Interviewer: The target is a NADAR domain-containing protein: MHVVPKFEGDYFFLSNFYEAPIIFSSPILAPGEDGLKFMTGEHAFQAAKIHAMDPVDKQARMNYVVSVANAPTPSKAKYLGRSVKIDLDKWDSIKDECMREVVFQKFLQHPELRTQLRATGSAMLVEGNTWGDTYWGRADGKGYNKLGAILMEVRGWWHWQARRNQPEMGS

The starting design is a 71-residue minibinder: MSKNNKNQLLSFLFKLFRRYTEIRAQGGSEEDFEELFSPEIKEKMKKYYKKAYPGSDDFEEFLEEFKKLLR

Backbone model:
């Protein structure tokens, strides 16, 4: 079995840090051309923390989402997400689904990335890292690799669509 | 039609596809497959479908085609 052990080089497009702007239409995002634009998956993922913020403070929620969307780098977006006050139990209960939605929309909105994703065939996709993330990825051979699992689920969807010869949804 | 409404329908269908794939991987029965399409799930699917295709009246046909394509 072929393994992609890290999302770098030719596989950097699998990383949430890869620049692939996502328009993420959420009921709590600002109106306009169907949502707010996030430069990377990391931006969109950190913005999803709005769902775990205190719902009565609409100003703080709007300020947070806008500040994340305007972050100049995915590293800054990640920092903002570590700094925001959220209900941790609520976030833990929804974060996988939030990540899954971000990844699905990334490949739905970028047909060229779908082609690259399908080209990984049946390879095991692993977000290998050296900073100790054992939830989303693997560090020192340990971790749940939840991001890799989500990517492989999304890959399966696009393989299925290609086999069924259905009209491409969103194309 | 709004691009986001169609994207939200597709996101919902992807979730059903993922659940179906899990059922198959675990050796699930025809009863498990039918439970995936509970009345609650069908109602949510219909709401997304109507938003994506306003004025449509062919949801039951869409549902049956999606179920066929999963199999």
């Amino acid at each position: 079995m072929h393994v992609v052990p890290k999302f770098e080089g030719d596989y950097f497009f699998l990383s949430n840090f890869y620049e692939a702007p996502i328009i993420f239409s959420s009921p709590i995002l600002a109106p306009g051309e169907d949502g707010l634009k996030f430069m990377t998956g990391e931006h969109a993922f950190q913005a999803a923390k709005i769902h775990a913020m205190d719902p009565v403070d609409k100003q703080a929620r709007m300020n947070y989402v806008v500040s994340v969307a305007n972050a100049p780098t995915p590293s800054k977006a990640k920092y903002l997400g570590r700094s925001v006050k959220i209900d941790l139990d609520k976030w833990d209960s929804i974060k996988d689904e939030c990540m899954r939605e971000v990844v699905f929309q990334k490949f739905l909105q970028h047909p060229e990335l779908r082609t690259q994703l399908r080209a990984t065939g049946s390879a095991m996709l692993v977000e290998g890292n050296t900073w100790g993330d054992t939830y989303w990825g693997r560090a020192d051979g340990k971790g749940y690799n939840k991001l890799g699992a989500i990517l492989m689920e999304v890959r399966g969807w696009w393989h299925w669509q290609a086999r069924r010869n259905q009209p491409e949804m969103g194309s | 039609m709004s691009k986001n409404n169609k994207n939200q329908l597709l996101s919902f269908l992807f979730k059903l596809f993922r659940r179906y794939t899990e059922i198959r991987a675990q050796g699930g029965s025809e009863e498990d497959f039918e439970e995936l399409f509970s009345p609650e799930i069908k109602e949510k699917m219909k709401k997304y479908y109507k938003k994506a295709y306003p004025g449509s009246d062919d949801f039951e046909e869409f549902l049956e085609e999606f179920k066929k394509l999963l199999r």

Where do they meet?

Designer: The binder's first helix lies across a largely helical target surface, with nonpolar Phe104, Leu108, Trp157 and Trp160 beside charged Glu97, Arg100, Glu101 and Glu153. Its fourth helix reaches the target's Trp160 and Arg164. Every structure here, and every gain, loss or tie, is computed rather than measured. Each trial is compared with the reference, the best design so far.

Interviewer: If the starting design acquires Leu10Glu and Arg18Asp, which way does binding move?

Designer: Far downward, the prediction says. Binder Leu10 lies against the target's Phe104, Leu108 and Met169, and Arg18 against its Arg100 and Glu153. The variant sits differently: Glu10 keeps Leu108 and pairs with target Arg114, while Asp18 hydrogen-bonds to target Ser25 and Ser26, near the like-charged Glu101. The new polar contacts apparently don't replace the old fit.

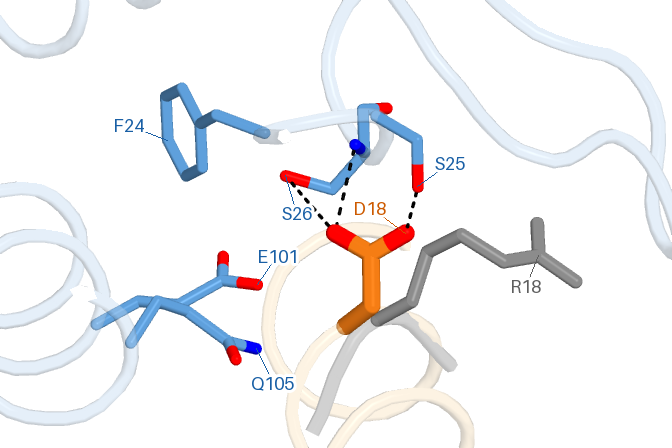
Arg18Asp near target Ser25, Ser26 and Glu101, with the old binder laid onto the new pose; old side chains are gray, new ones orange and target residues blue. In every panel, a dashed line is a polar contact in that particular model; only those that persist from model to model count as bonds in the text.

Interviewer: Does Phe17Leu favour or disfavour binding?

Designer: It strongly disfavours predicted binding. Binder Phe17 rests on the target's Gly156, Trp157 and Trp160, and with leucine the binder has no reliable placement. Glycine leaves room beside the tryptophans, which a flat ring probably fills better.

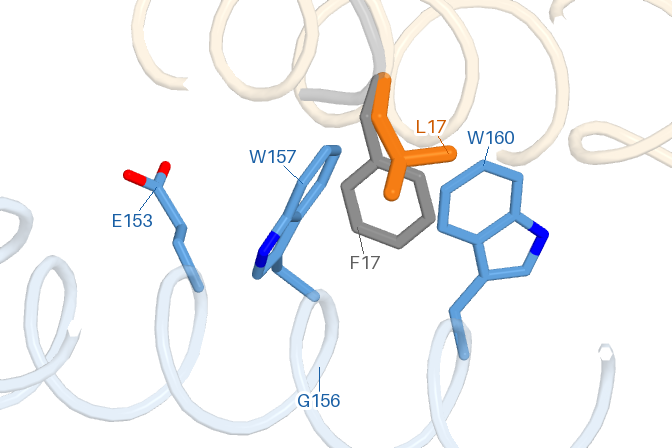
Phe17Leu, overlaid on the earlier pose, with target Gly156, Trp157 and Trp160.

Interviewer: Does Phe66Leu disrupt the association?

Designer: Yes, severely, in the model. Binder Phe66, in the fourth helix, only grazes target Trp160, yet the variant's position becomes uncertain. So slight a contact doesn't explain that; the ring may support the binder's own fold.

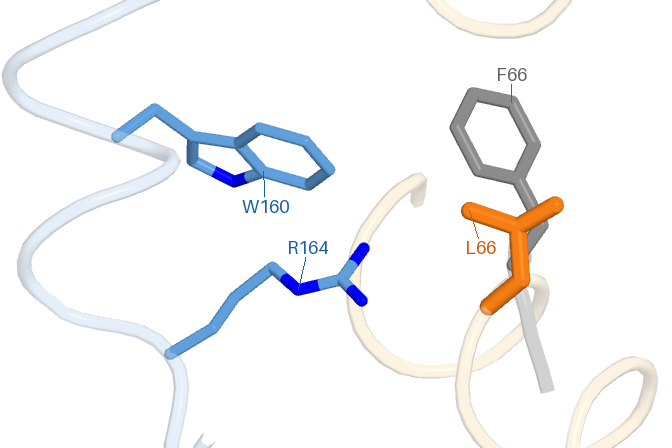
Phe66Leu with target Trp160 and Arg164.

Interviewer: Is Phe17Leu with Phe66Met better, worse or the same?

Designer: Much worse, by prediction. Both binder rings near target Trp160 are gone, and no dependable arrangement emerges. Phe17Leu does as much alone, so methionine's effect can't be judged.

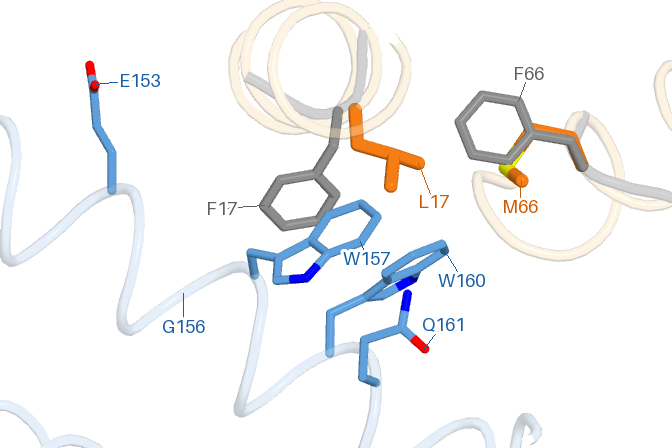
Phe17Leu and Phe66Met, overlaid on the earlier pose, with target Gly156, Trp157 and Trp160.

Interviewer: Your call on Arg18Lys: keep, cut or indifferent?

Designer: Cut; expected binding falls sharply. Binder Arg18 lies against target Glu153 and Arg100, despite sharing the latter's charge. Lysine keeps the charge but leaves the docking unresolved, suggesting that arginine's reach or flat, hydrogen-bonding tip matters.

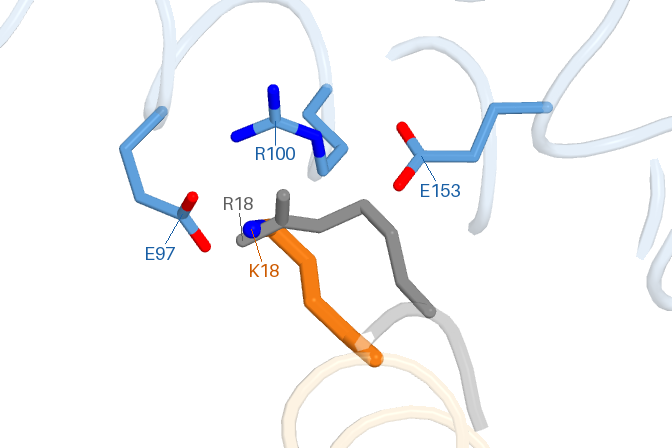
Arg18Lys with target Glu97, Arg100 and Glu153.

Interviewer: Suppose the reference gains Ser11Lys. Where does binding go?

Designer: Steeply down, most likely. Binder Ser11 hydrogen-bonds to target Glu101 and sits against Phe104. Lysine could in principle pair with that glutamate, but the model finds no convincing fit. The space is probably too tight for a long side chain.

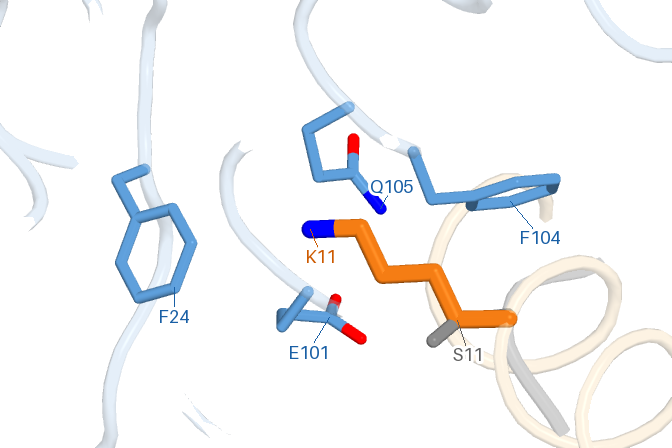
Ser11Lys, overlaid on the earlier pose, with target Glu101, Phe104 and Gln105.

Interviewer: Does Leu10Glu alone help or hinder?

Designer: It hinders predicted binding greatly. Glu10 retains target Leu108 but loses Phe104 and Met169, and the binder shifts. Its Arg18 leaves target Glu153 and pairs with Glu97, while its Lys15 loses the salt bridge to Glu97. A charge seems ill suited to this oily patch, and this edit is damaging even without Arg18Asp.

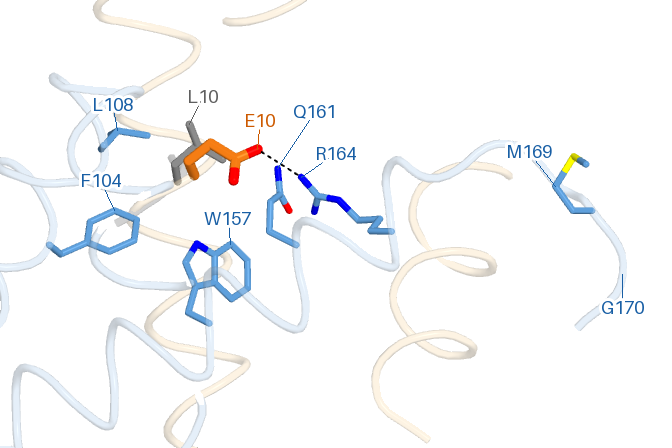
Leu10Glu with target Phe104, Leu108 and Met169.

Interviewer: Does Asn4Arg disturb the association?

Designer: No, it is computed to be about unchanged. Binder Asn4 hydrogen-bonds to target Ser25, whereas arginine just brushes Ser25 and the loop at Ala30, Pro31 and Gly32. That hydrogen bond appears dispensable.

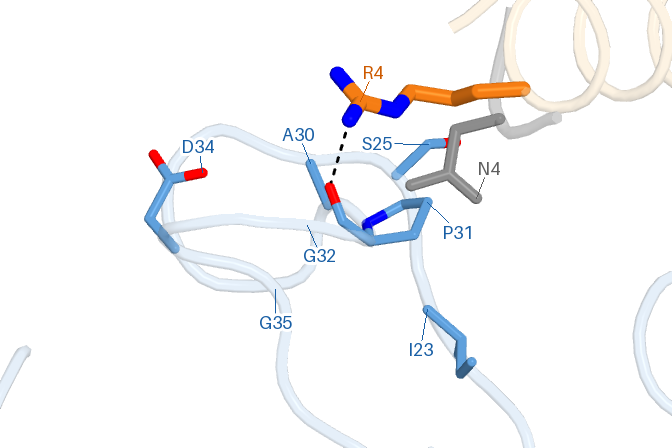
Asn4Arg with target Ser25, Ala30, Pro31 and Gly32.

Interviewer: How does Asn7Thr with Leu10Ile compare with the reference?

Designer: It is predicted to be far worse. Binder Asn7 and Leu10 both contact target Leu108, and the variant has no trustworthy placement. Both replacements branch next to the backbone, which may suit the helix or the packing poorly, but their effects can't be separated.

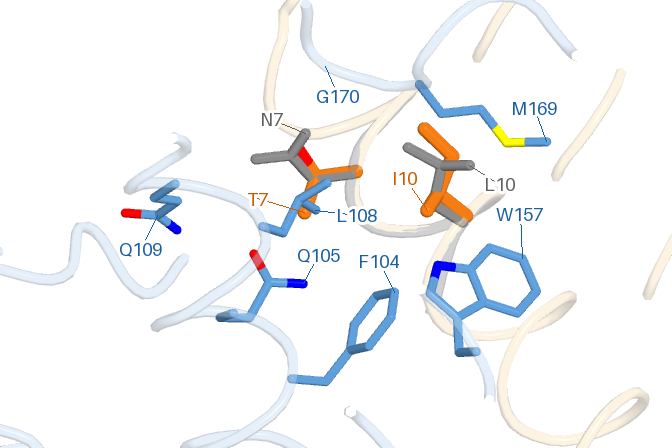
Asn7Thr and Leu10Ile, overlaid on the earlier pose, with target Phe104, Gln105 and Leu108.

Interviewer: Keep or cut Phe66Trp with Leu70Gln?

Designer: Cut; modelled binding drops a long way. Binder Leu70 leans on target Trp160, which Phe66 skims, and afterwards the model cannot settle on a complex. Glutamine may weaken that nonpolar contact, or tryptophan may crowd the binder; either could be responsible.

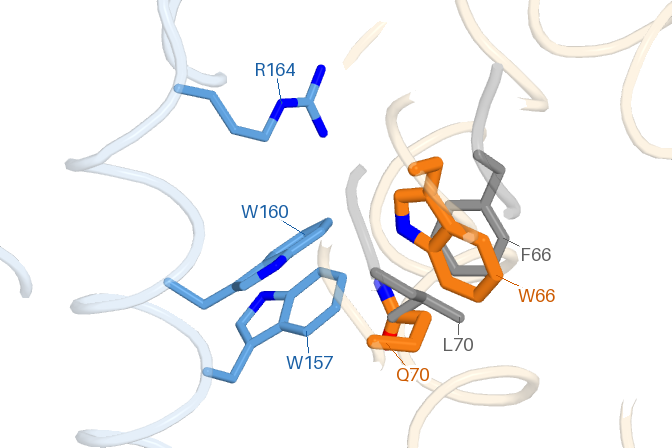
Phe66Trp and Leu70Gln with target Trp157, Trp160 and Arg164.

Interviewer: With Asn4His and Phe14Val, which direction would binding take?

Designer: Sharply downward, by prediction. Binder Phe14 sits centrally, among the target's Arg100, Phe104, Glu153, Val154 and Trp157, and the variant has no clear position. Valine probably leaves a cavity. Since position 4 tolerates arginine, I suspect Phe14Val, though it isn't tested alone.

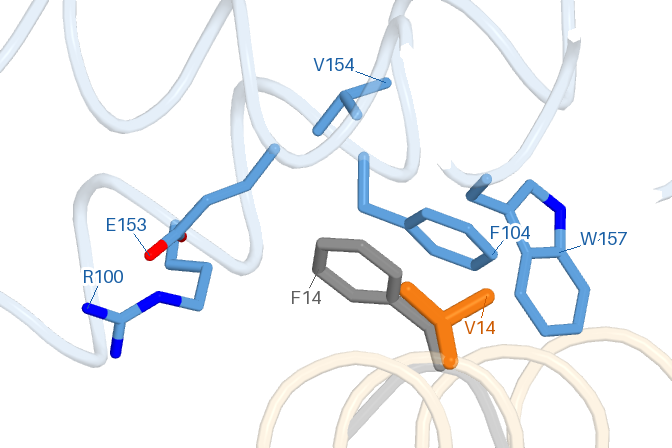
Phe14Val, overlaid on the earlier pose, with target Arg100, Phe104, Glu153, Val154 and Trp157.

Interviewer: Is Phe17Trp favourable or unfavourable?

Designer: Favourable in the prediction, and it becomes the reference. Binder Trp17 meets the same target residues, Gly156, Trp157 and Trp160, and its broader ring plausibly covers them more fully, consistent with leucine's poor showing. Elsewhere, binder Phe66 gains contact with target Met169, while binder Leu13 eases off Trp157.

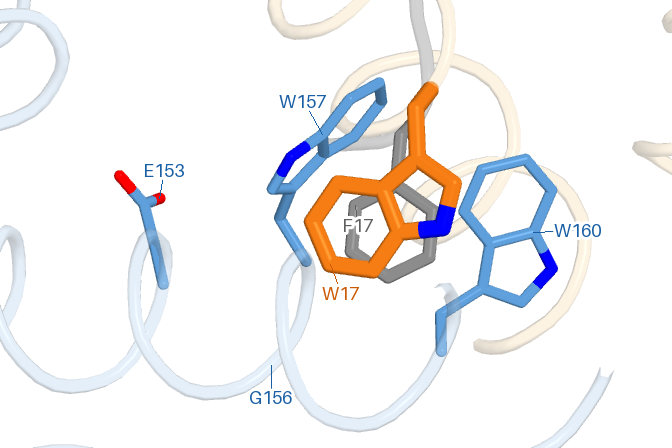
Phe17Trp with target Gly156, Trp157 and Trp160.

Interviewer: Do Asn7Asp and Leu13Met disrupt the association?

Designer: Yes, predicted binding weakens. Binder Asp7 keeps asparagine's backbone hydrogen bond to target Gln105 and its contact with Leu108. Met13, like leucine, skims target Trp157, but the binder's contacts with Met169 from positions 13 and 66 disappear. These small changes don't clearly explain the loss or single out an edit.

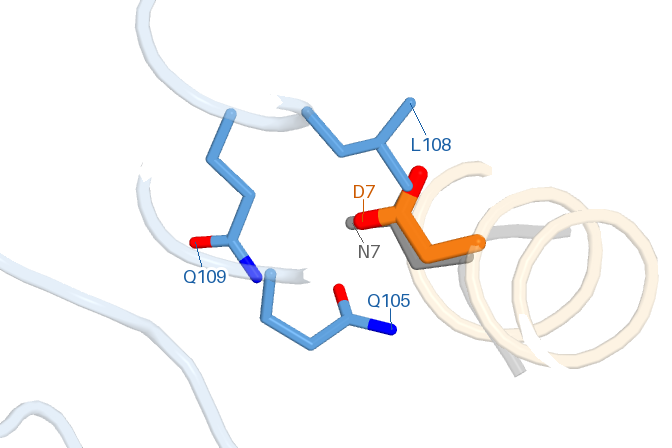
Asn7Asp with target Gln105, Leu108 and Gln109.

Interviewer: Is Met1Ser with Asn4Leu better, worse or the same?

Designer: Better, as modelled, and both edits carry forward alongside Trp17. In the reference, binder Asn4 hydrogen-bonds to target Ser25 and the backbone of Asp34; leucine instead nestles against Phe24 and Ser25. Ser1 lightly touches the target loop from Gly32 to Asp34, where methionine has no lasting contact. Binder Ser11 gains a hydrogen bond to target Gln105, while Leu10 and Phe66 let go of Met169. The new nonpolar contact is a plausible cause, but neither edit is isolated.

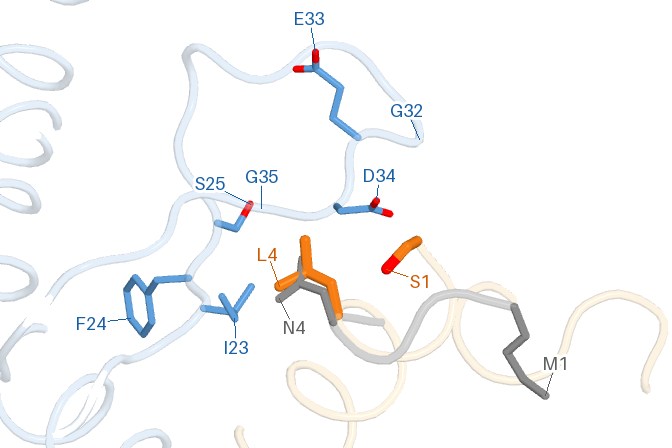
Met1Ser and Asn4Leu with target Phe24, Ser25, Gly32, Glu33 and Asp34.

Interviewer: What's your call on Arg24Lys with Lys50Glu?

Designer: Indifferent; computed binding is essentially flat, so the reference stays. These binder positions, in the first and third helices, make no persistent target contact before or after, which probably explains why even a charge reversal passes unnoticed.

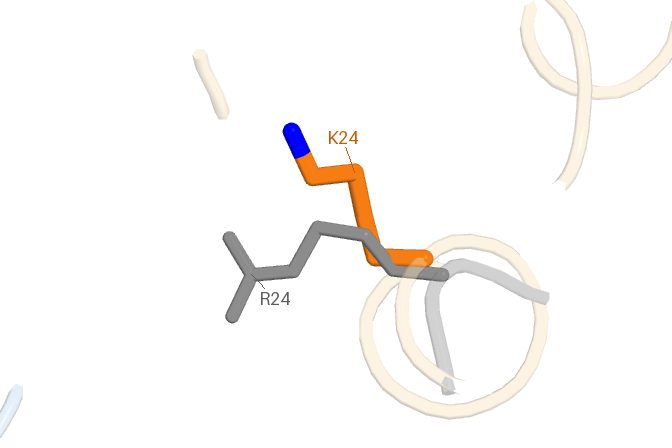
Arg24Lys, with no target residue near enough to be drawn.

Interviewer: If the reference takes on Trp17Gln, where does binding head?

Designer: Far downward, the model says. Binder Gln17 still touches target Trp157 and Trp160 but loses Gly156. Tryptophan beats phenylalanine here, while leucine and glutamine fare badly, so this spot seems to reward a broad aromatic face.

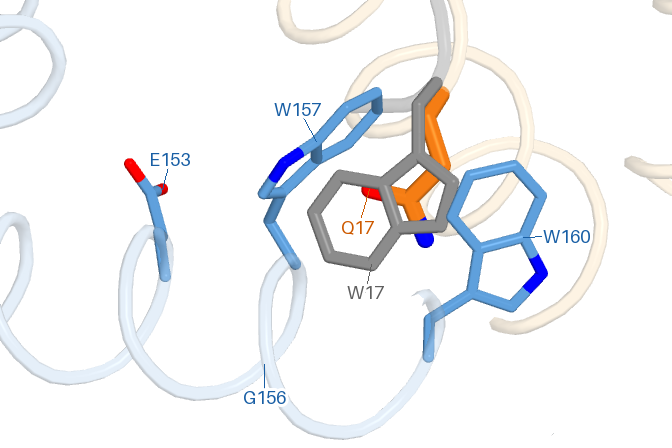
Trp17Gln with target Gly156, Trp157 and Trp160.

Interviewer: Do Leu13Lys and Leu69Asp favour or disfavour binding?

Designer: Neither, by prediction, and they aren't kept. Binder Lys13 grazes target Trp157 as leucine does. Asp69 retains leucine's contact with target Trp160 and backbone hydrogen bond to Arg164, and adds a salt bridge to that arginine. Meanwhile, binder Ser11 loses its bond to target Gln105.

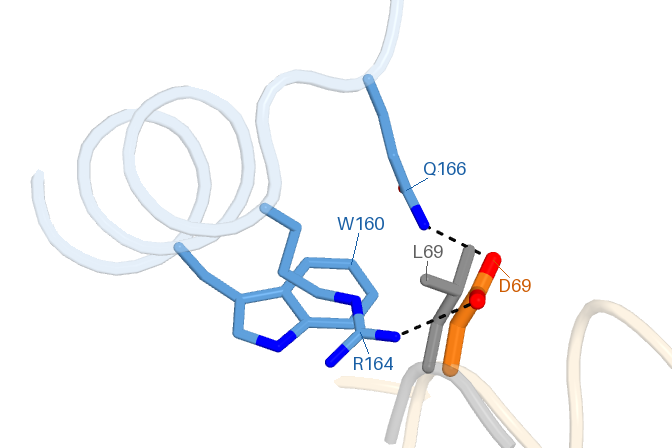
Leu69Asp with target Trp160, Arg164 and Gln166.

Interviewer: Does Leu69Asp by itself disrupt the association?

Designer: No, expected binding is about the same, and the reference stands. Binder Asp69 again pairs with target Arg164, its backbone now bonding to Trp160. Binder Phe66 settles against Trp160, and Ser11 again loses target Gln105. The gains may offset the losses, or the salt bridge may be worth little in competition with water. The matching outcomes also suggest that Leu13Lys matters little.

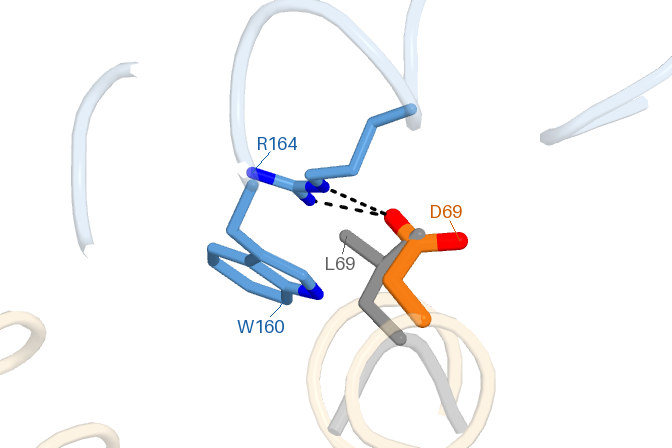
Leu69Asp with target Trp160 and Arg164.

Interviewer: Which design comes out best overall?

Designer: The one carrying Met1Ser, Asn4Leu and Phe17Trp. It is predicted to bind far better than the start, with a confidently modelled interface.

Its sequence is: SSKLNKNQLLSFLFKLWRRYTEIRAQGGSEEDFEELFSPEIKEKMKKYYKKAYPGSDDFEEFLEEFKKLLR

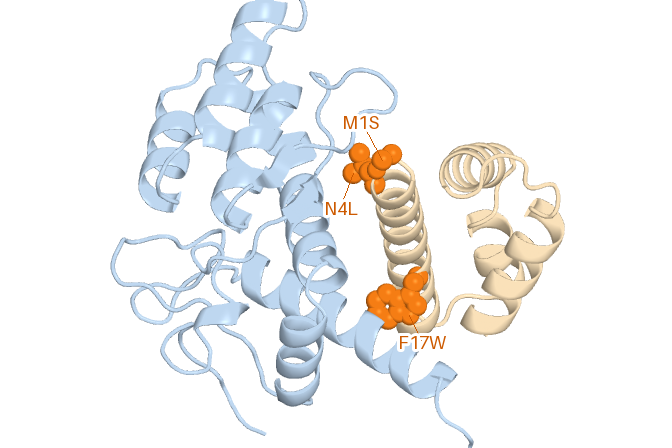
The final complex, with the target pale blue, the binder pale orange and side chains that differ from the start as orange spheres.

Interviewer: So what does this target want from a binder?

Designer: The predictions favour a helix with large nonpolar side chains along one face. Binder position 17 prefers tryptophan over the target's Gly156, Trp157 and Trp160. Phe14 fills the centre between target Phe104 and Trp157, and Leu10 covers Phe104 and Leu108. Leu4 adds contact with target Phe24, though its gain is seen only together with Ser1.

Among the binder's polar residues, they favour small Ser11, bonded to target Glu101 and Gln105, and Arg18, which forms a salt bridge with target Glu153 in the final design. Asn7 is best retained, as are Phe66 and Leu70 near target Trp160, although the edits at 7 and 70 only come paired with others. Binder positions 13, 24, 50 and 69 look more forgiving.

They argue against shrinking the binder's aromatic rings, putting an acid at 10, or placing lysine at 11 or 18. Here, close nonpolar fit appears to do more for predicted binding than an added salt bridge.